# Reading a minibinder's interface with an S24 family peptidase

The starting design is a 68-residue minibinder that meets its target, an S24 family peptidase from Desulfovibrionaceae, with a loop, a helix and a short strand. Every structure here is model-generated, and the effects on binding are predicted from those models, not measured.

Target sequence: RKGNPRDMVLMRVSGDSMEPEIMDNDIVLIDQGKRDVTPGRLYAIGFDEAIYLKRIDILPGKVILKSTNAAYPPVELDTRGDCEDAFRVIGRVLGCGREYK

Starting design: MDMELSPRAGVFSPEEEEELNRRIREVERRLRREARRRGEEVSATEVMLEALIEFYRARGEKFNELDL

Folding the sequences together gives this model.
């Protein structure tokens, strides 16, 4: 009866915006129970119909979504008003797995 | 391309899923024993991280913890 959104989930990564920290085809572990933002930490976020990986900084009146790959500039979102309609925090990324040979 | 996540089925093969689940149960049993001695709850975070680290290591691969 008492449901808590603490489910851990593994997801496949596609793309390069968090390279070299996280690489294309990595597997990430996400804790859906950790949705409170700690600035500078890595989160899975929902934006439109997709889920992205971003680091989140909080500033007065705005949120900054950052990529590790410098080729991707930061995205600023205005938090005055209904910023919840712009994006949703899915959970904190706890680790990633990569195949080696 | 901006990095996207896929929740698509088949992250691991059925055999790999079974092995991962086995390791999760083993780690949980061990950590529950330790937590019982301290009157605490089992940490799902610690169970999953430890199980995944062991799972990848057994395959000659690595699972990296990110700064928490």
């Amino acid at each position: 009866r008492k449901g808590n959104p603490r489910d851990m989930v593994l997801m496949r990564v596609s793309g390069d915006s968090m390279e070299p920290e996280i690489m294309d085809n990595d597997i990430v572990l996400i804790d859906q129970g950790k949705r409170d933002v700690t600035p500078g930490r890595l989160y899975a976020i929902g934006f439109d119909e997709a889920i992205y990986l971003k680091r989140i900084d909080i500033l007065p009146g705005k949120v900054i979504l950052k990529s590790t790959n410098a080729a991707y500039p930061p995205v600023e979102l205005d938090t005055r008003g209904d910023c919840e309609d712009a994006f949703r925090v899915i959970g904190r990324v706890l680790g990633c797995g990569r195949e080696y040979k | 391309m901006d990095m996207e996540l896929s929740p698509r089925a088949g992250v691991f093969s059925p055999e790999e899923e079974e092995e991962l689940n086995r390791r999760i149960r083993e780690v949980e049993r061990r950590l529950r024993r330790e937590a019982r001695r301290r009157g605490e709850e089992v940490s799902a975070t610690e169970v999953m991280l430890e199980a995944l680290i062991e799972f990848y290591r057994a395959r000659g691969e690595k699972f990296n913890e990110l700064d928490l």

The binder's N-terminal loop runs along target residues 12 to 17, lodging Met3 and Leu5 among hydrophobic side chains. Its second helix lays Met48, Leu49 and Leu52 against target Leu29 and nearby residues. Its short strand and tail form backbone hydrogen bonds with target Arg98, Cys96 and Leu94.

Each candidate edits the running best, initially the starting design, and is compared with it. Edits always refer to binder positions.

## The N-terminus and the strand region

What happens when M1I is paired with Y56Q?

Result: Computed binding goes down sharply. Binder Met1 had hydrogen-bonded through its backbone to target Asp16 and Tyr72, while Tyr56, on the second helix, covered target Gly97. The candidate cannot be placed reliably on the target, so its contacts are unknown and either edit could be responsible.

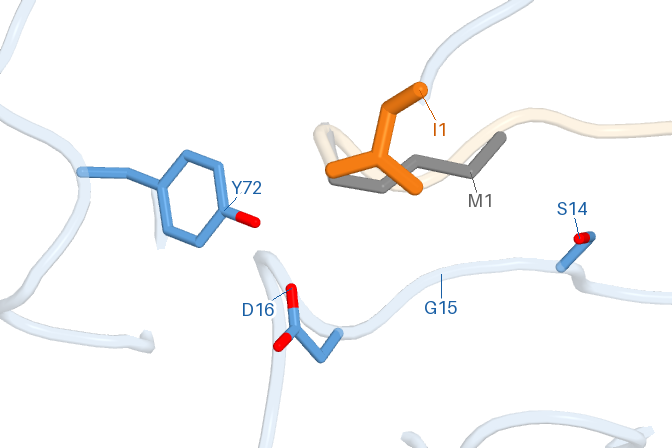
M1I near target Gly15, Asp16 and Tyr72, with the old side chain gray, the new one orange and target residues blue. Each close-up shows one of several predicted models, with close polar atoms joined by dashes; only those that persist from model to model count as bonds in the text.

How does the binder respond to G60M and F63Y, just before and within its strand?

Result: There is a large drop in computed binding, with no dependable pose. Binder Gly60 only grazed target Tyr100, but Phe63 lay across target Gly95, Cys96 and Gly97. Glycines leave a flat surface that suits a ring. Tyrosine's hydroxyl may not fit there, or the loop may need its flexible glycine.

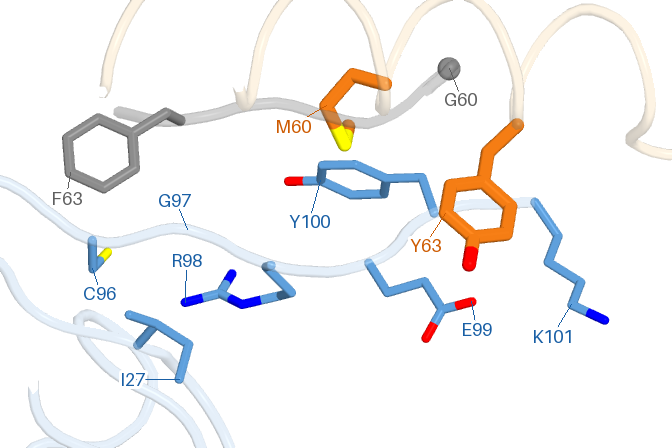
F63Y and G60M with target Cys96, Gly97, Arg98 and Tyr100.

And A44S on the helix, together with F63A?

Result: Computed binding goes far down, and the model cannot settle on an arrangement. Binder Ala44 had only brushed target Met8. Alanine at 63 is too small to cover the target's glycine-rich patch, a plausible cause that this pair does not isolate.

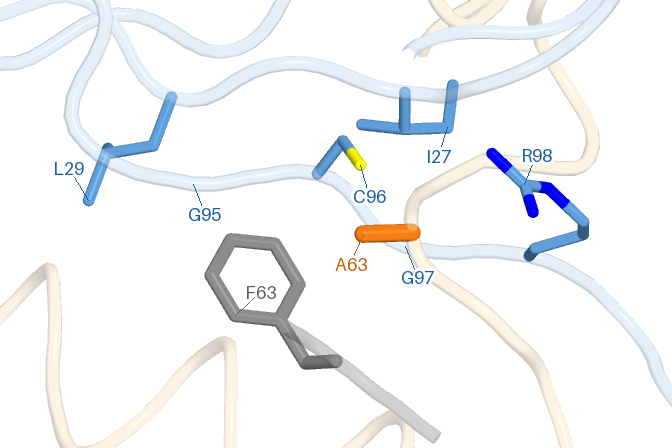
F63A facing target Gly95, Cys96 and Gly97.

## The N-terminal loop and the loops flanking the strand

What does D2S do on its own?

Result: Computed binding holds about level. Binder Asp2 had a salt bridge to target Lys54, a hydrogen bond to Ser17 and contact with Tyr52 and Tyr72. Serine keeps no lasting contact, but binder Phe12 gains target Ile27 and binder Thr45 bonds to the backbone of target Arg1, which may compensate. The starting design remains the running best.

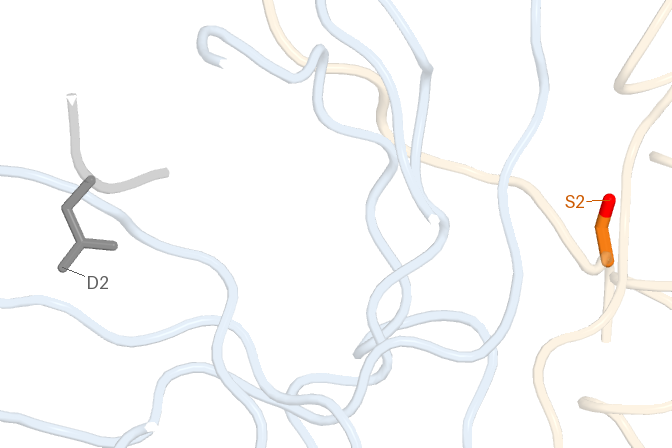
D2S, with no target residue close enough to be drawn.

What follows from combining E4D and E61V?

Result: Computed binding goes down steeply, leaving no trustworthy pose. Binder Glu4 had paired backbones with target Ser14 and leaned on Tyr52. Binder Glu61 sat against the like-charged target Glu99. Valine removes that charge, so the old contacts do not readily explain the loss.

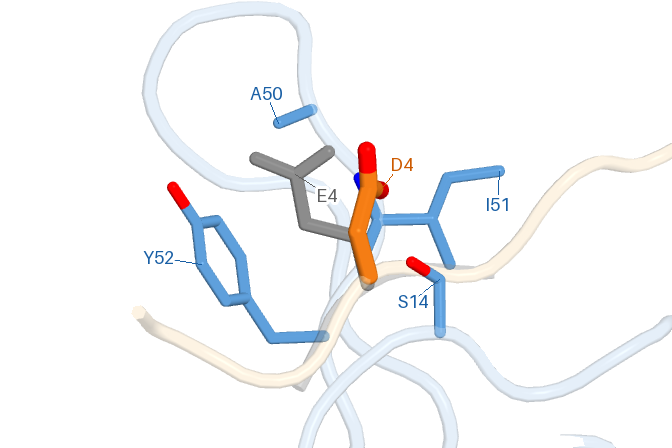
E4D beside target Ser14, Ile51 and Tyr52.

What about E61D, alone?

Result: Computed binding goes up. Aspartate still sits by target Glu99, like charge and all, but adds a hydrogen bond to the backbone of target Tyr100. Binder Tyr56 also gains contact with target Arg98. The shorter side chain seems to position its carboxylate better, and E61D joins the running best.

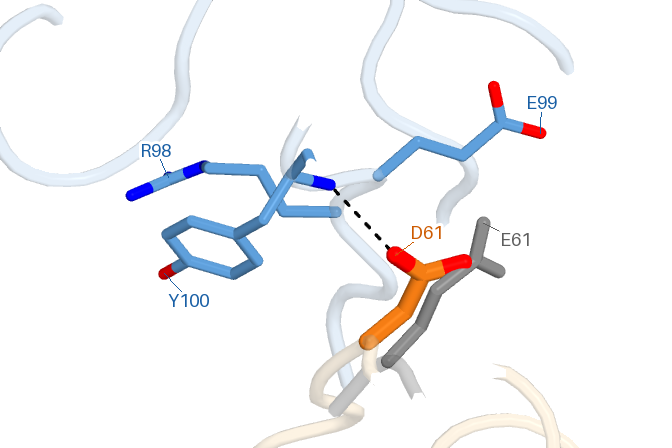
E61D with target Arg98, Glu99 and Tyr100.

How do L5K and L66G, at opposite ends of the chain, fare?

Result: Down goes computed binding. Binder Leu5 had nestled among target Met11, Val13, Val28, Ile51 and Leu53, where a charge is probably unwelcome, and lysine finds no stable contact. Glycine at 66 keeps the backbone bond to target Leu94 but gives up Gly95 and Cys96. The pose shifts, and binder Met3 loses part of its hold.

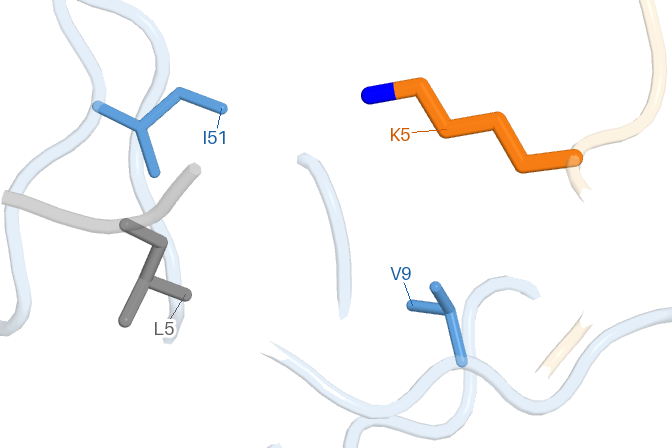
L5K with target Val9 and Ile51.

What comes of E4A?

Result: Computed binding is essentially unchanged. Alanine keeps both the backbone bond to target Ser14 and the contact with Tyr52, suggesting that glutamate's charge contributes little here. The edit is not carried forward.

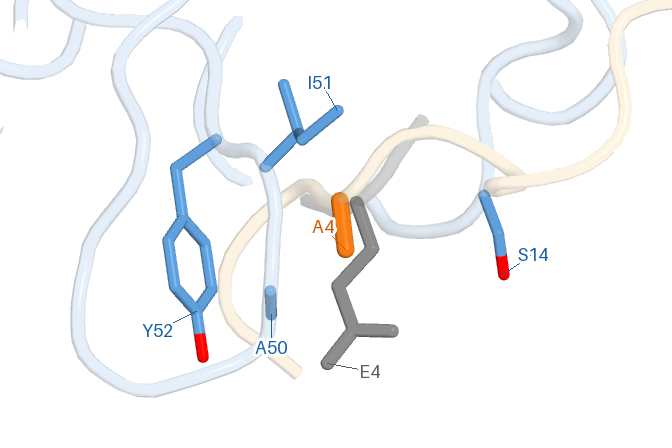
E4A next to target Ser14 and Tyr52.

## The second helix and the strand

What is the effect of A44V with F63Q?

Result: Computed binding goes down by a wide margin, and no reliable pose emerges. In the running best, Ala44 touches target Gly3, Asn4 and Pro5. Valine adds bulk there, while glutamine replaces the ring over target Gly95 to Gly97 with a flexible polar chain. Their effects cannot be separated.

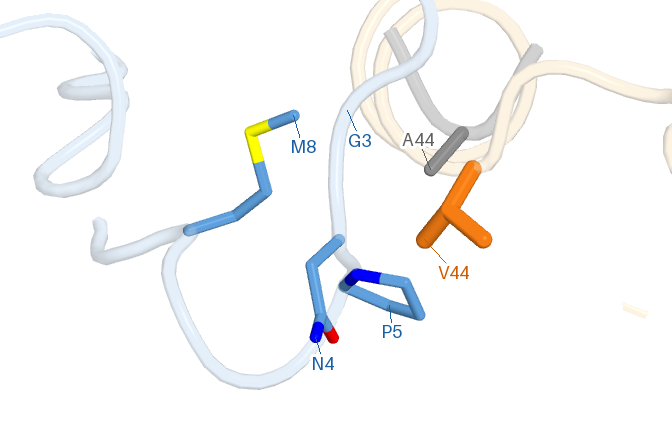
A44V with target Gly3, Asn4, Pro5 and Met8.

How does A44T compare, as a single edit?

Result: Computed binding stays where it was, and the edit is not kept. Threonine retains alanine's contacts, reaches target Met8 and hydrogen-bonds to the backbone of Gly3, while binder Met3 loses its packing against target Ser17. Since a valine-sized residue fits here, position 63 becomes the likelier cause of the previous drop.

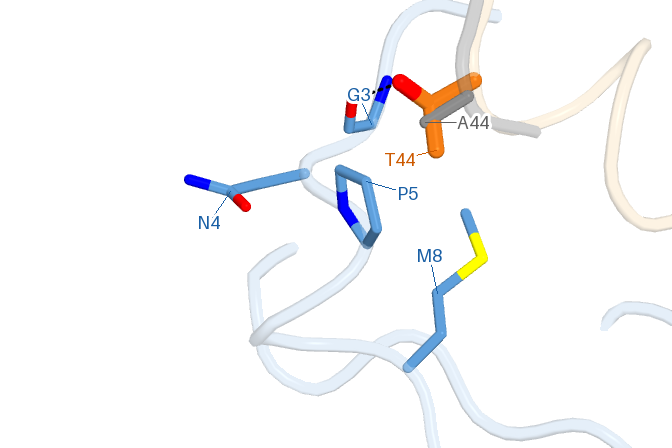
A44T with target Gly3, Asn4, Pro5 and Met8.

What do the neighbouring strand edits F63L and E65H bring?

Result: Computed binding goes down heavily, with no credible placement on the target. Binder Glu65 had only skimmed target Leu94 and Gly95. Leucine at 63 is hydrophobic but lacks a flat face, so shape may matter on this patch, although histidine could share the blame.

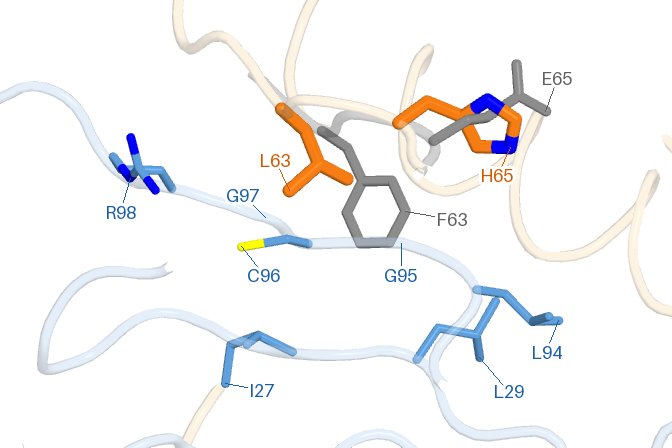
F63L and E65H along target Leu94, Gly95, Cys96 and Gly97.

## The N-terminal loop, the helix end and the tail

What happens with D2F and D67I?

Result: A large fall in computed binding follows, and the pose becomes uncertain. In the running best, Asp2 rests against target Tyr72, and Asp67 lies at the fringe of target Arg41, Arg92 and Leu94. Both edits swap an acid for a hydrophobic group, perhaps a poor match for these partly polar surroundings.

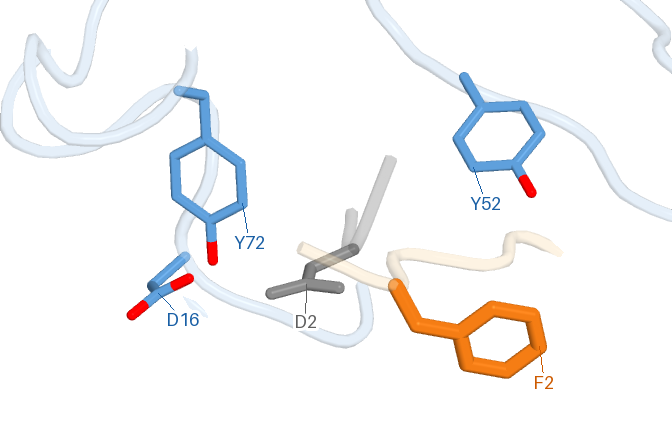
D2F near target Asp16, Tyr52 and Tyr72.

What does pairing V11L with Y56H do?

Result: Computed binding goes neither up nor down appreciably. Leucine keeps valine's contacts with target Arg12 and Ile27 and adds Leu10. Histidine still covers target Gly97 but no longer reaches Arg98. A gain and a loss may cancel, or both may be minor. Neither edit is retained.

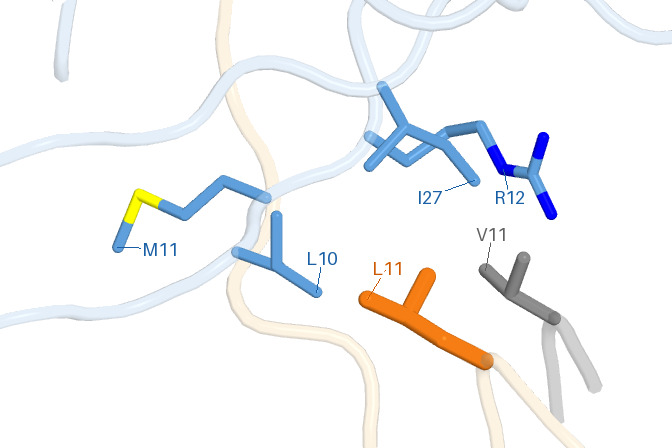
V11L among target Leu10, Met11, Arg12 and Ile27.

And the charged substitutions E4R and L66E?

Result: Computed binding is much the same, so the running best stands. Arginine keeps the backbone bond to target Ser14, touches Ala50 and hydrogen-bonds to Tyr52. Glutamate at 66 keeps its backbone bond to target Leu94 and forms a salt bridge with Arg55. It also approaches the like-charged target Glu21 and leaves Gly95 and Cys96, possibly offsetting those gains.

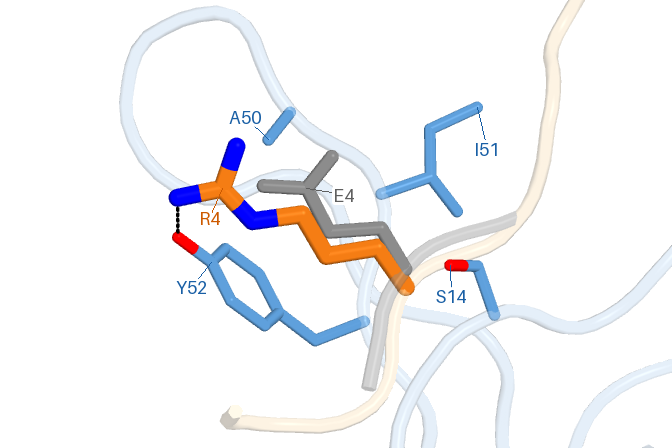
E4R with target Ser14, Ala50 and Tyr52.

How do the conservative edits R8K and L66I play out?

Result: Computed binding goes up, and both enter the running best. Lysine at 8 loses arginine's contact with target Leu10. Isoleucine at 66 keeps the backbone bond to target Leu94 and reaches the hydrophobic Ile22 and Leu42. Elsewhere, binder Met3 and Val11 gain backbone bonds to target Leu53 and Arg12, respectively. Isoleucine's fit is an appealing explanation, but it is not tested alone.

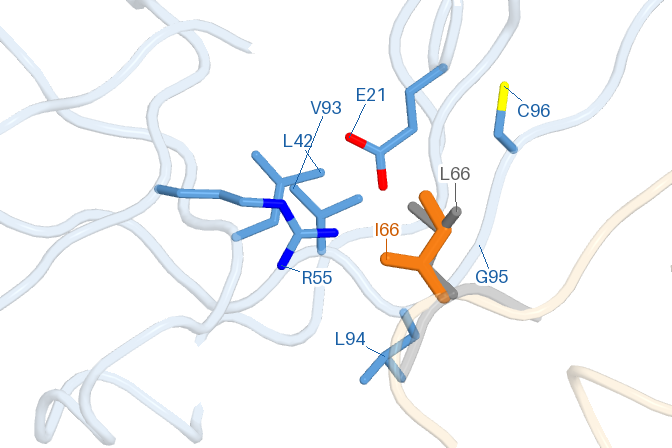
L66I with target Leu42, Leu94, Gly95 and Cys96.

What about M1P with E4H?

Result: Up goes computed binding, and this pair is carried forward. Proline settles against target Gly15 while keeping backbone bonds to Asp16 and Tyr72. Histidine preserves glutamate's contacts and adds packing against target Ser14 and a hydrogen bond to its backbone. Binder Leu5 trades target Val13, Val28 and Leu53 for Ile30. Either ring, or both, may help seat the loop.

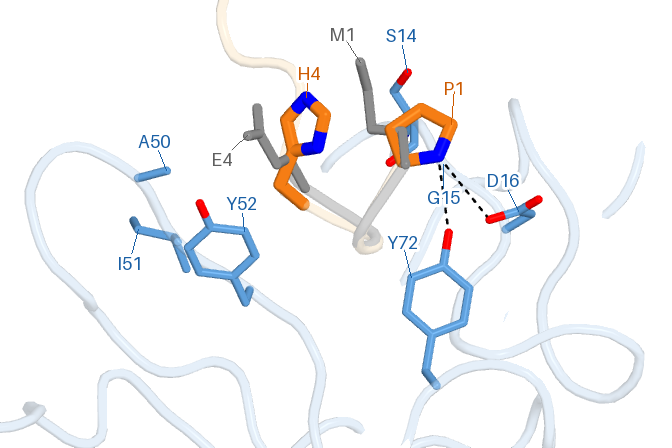
E4H and M1P with target Ser14, Gly15, Asp16, Tyr52 and Tyr72.

What follows from D2P and M3I?

Result: Computed binding goes down. Proline loses Asp2's contacts, including the salt bridge to target Lys54. Methionine at 3 had reached target Val13, Met18, Ile22, Met23 and Leu53, whereas the shorter, branched isoleucine touches only Gly15, Asp16 and Ser17. Serine was tolerated at 2, so the vacated pocket is a likely cause, though proline may also distort the loop.

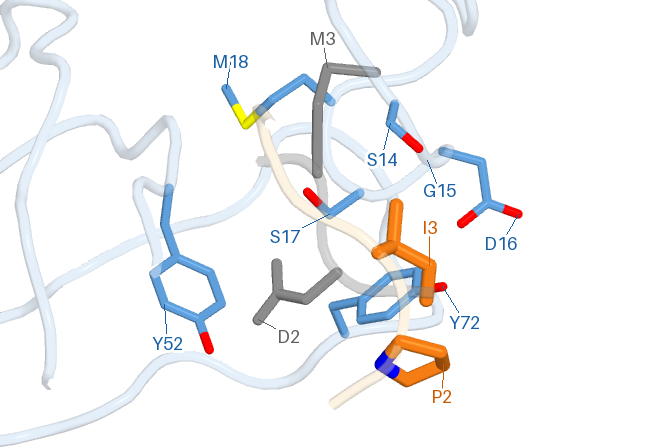
M3I and D2P with target Gly15, Asp16, Ser17 and Met18.

How does the design take D2R and D61G?

Result: Computed binding goes down with this pair. Arginine, which shares the charge of target Lys54, abandons aspartate's partners and touches Ala50 instead. Binder Pro1 loses its backbone bonds. Glycine at 61 forfeits the hydrogen bond to target Tyr100, so both regions may contribute.

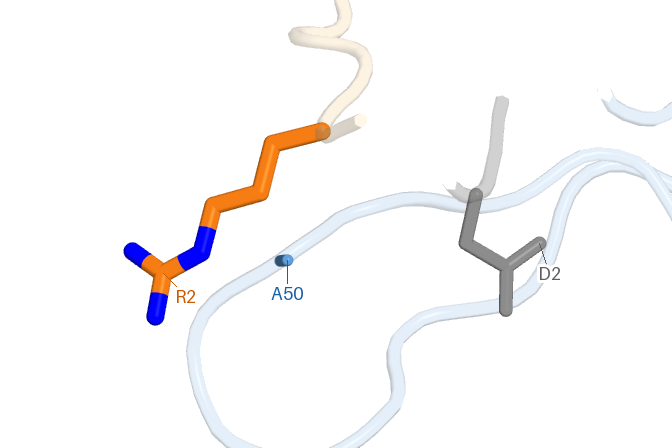
D2R beside target Ala50.

What does I66P do by itself?

Result: The candidate's computed binding goes down. Proline still touches target Leu94 but loses the backbone bond to it, probably because it has no amide hydrogen to donate. Isoleucine's contacts with target Ile22, Leu42, Gly95 and Cys96 disappear, as does binder Asp67's salt bridge to target Arg55.

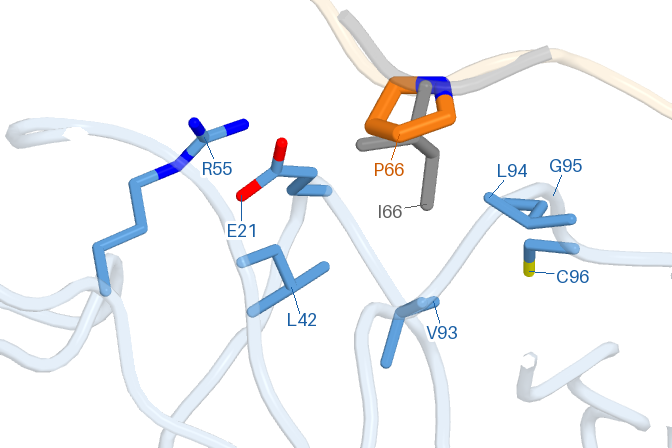
I66P with target Leu42, Arg55, Leu94 and Gly95.

## The whole interface

The overall best carries M1P, E4H, R8K, E61D and L66I. Its computed binding is far above that of the starting design, and its interface is predicted with confidence.

Final design: PDMHLSPKAGVFSPEEEEELNRRIREVERRLRREARRRGEEVSATEVMLEALIEFYRARGDKFNEIDL

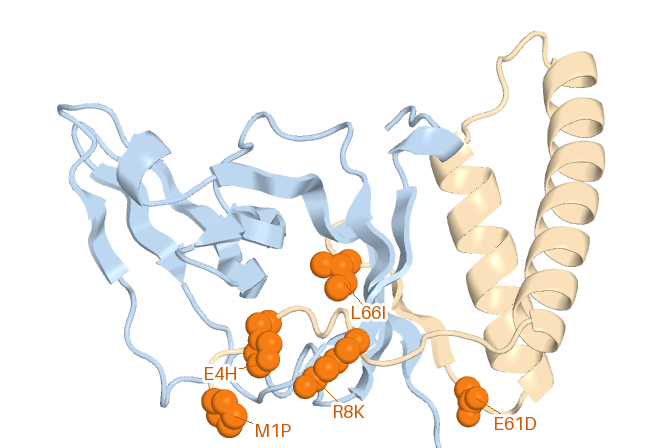
The final complex, with the target pale blue, the binder pale orange and side chains that differ from the start as orange spheres.

The predictions favor a binder that pairs its backbone with the target in two places, through the N-terminal loop and through the strand and tail, with hydrophobic side chains anchoring each. In the loop, they favor a long, flexible methionine at 3 and a nonpolar leucine at 5. Proline at 1 and histidine at 4 are favored as a pair, though position 4 also accepts alanine.

On the strand side, the models prefer phenylalanine at 63 over the target's glycine-rich patch. Every candidate that replaces it fares far worse, although each carries a second edit. They also favor aspartate at 61, bonding to the backbone of target Tyr100, and a residue at 66 that can hydrogen-bond to target Leu94, with isoleucine (introduced alongside Lys8) the best seen. The helix's hydrophobic Met48, Leu49 and Leu52 stay in contact but are never varied.

The predictions argue against proline at 66 and, less directly, against a charge at 5, a shorter branched residue at 3, or phenylalanine, proline or arginine at 2. Extra contacts alone are not enough: threonine at 44 adds a hydrogen bond yet leaves computed binding level.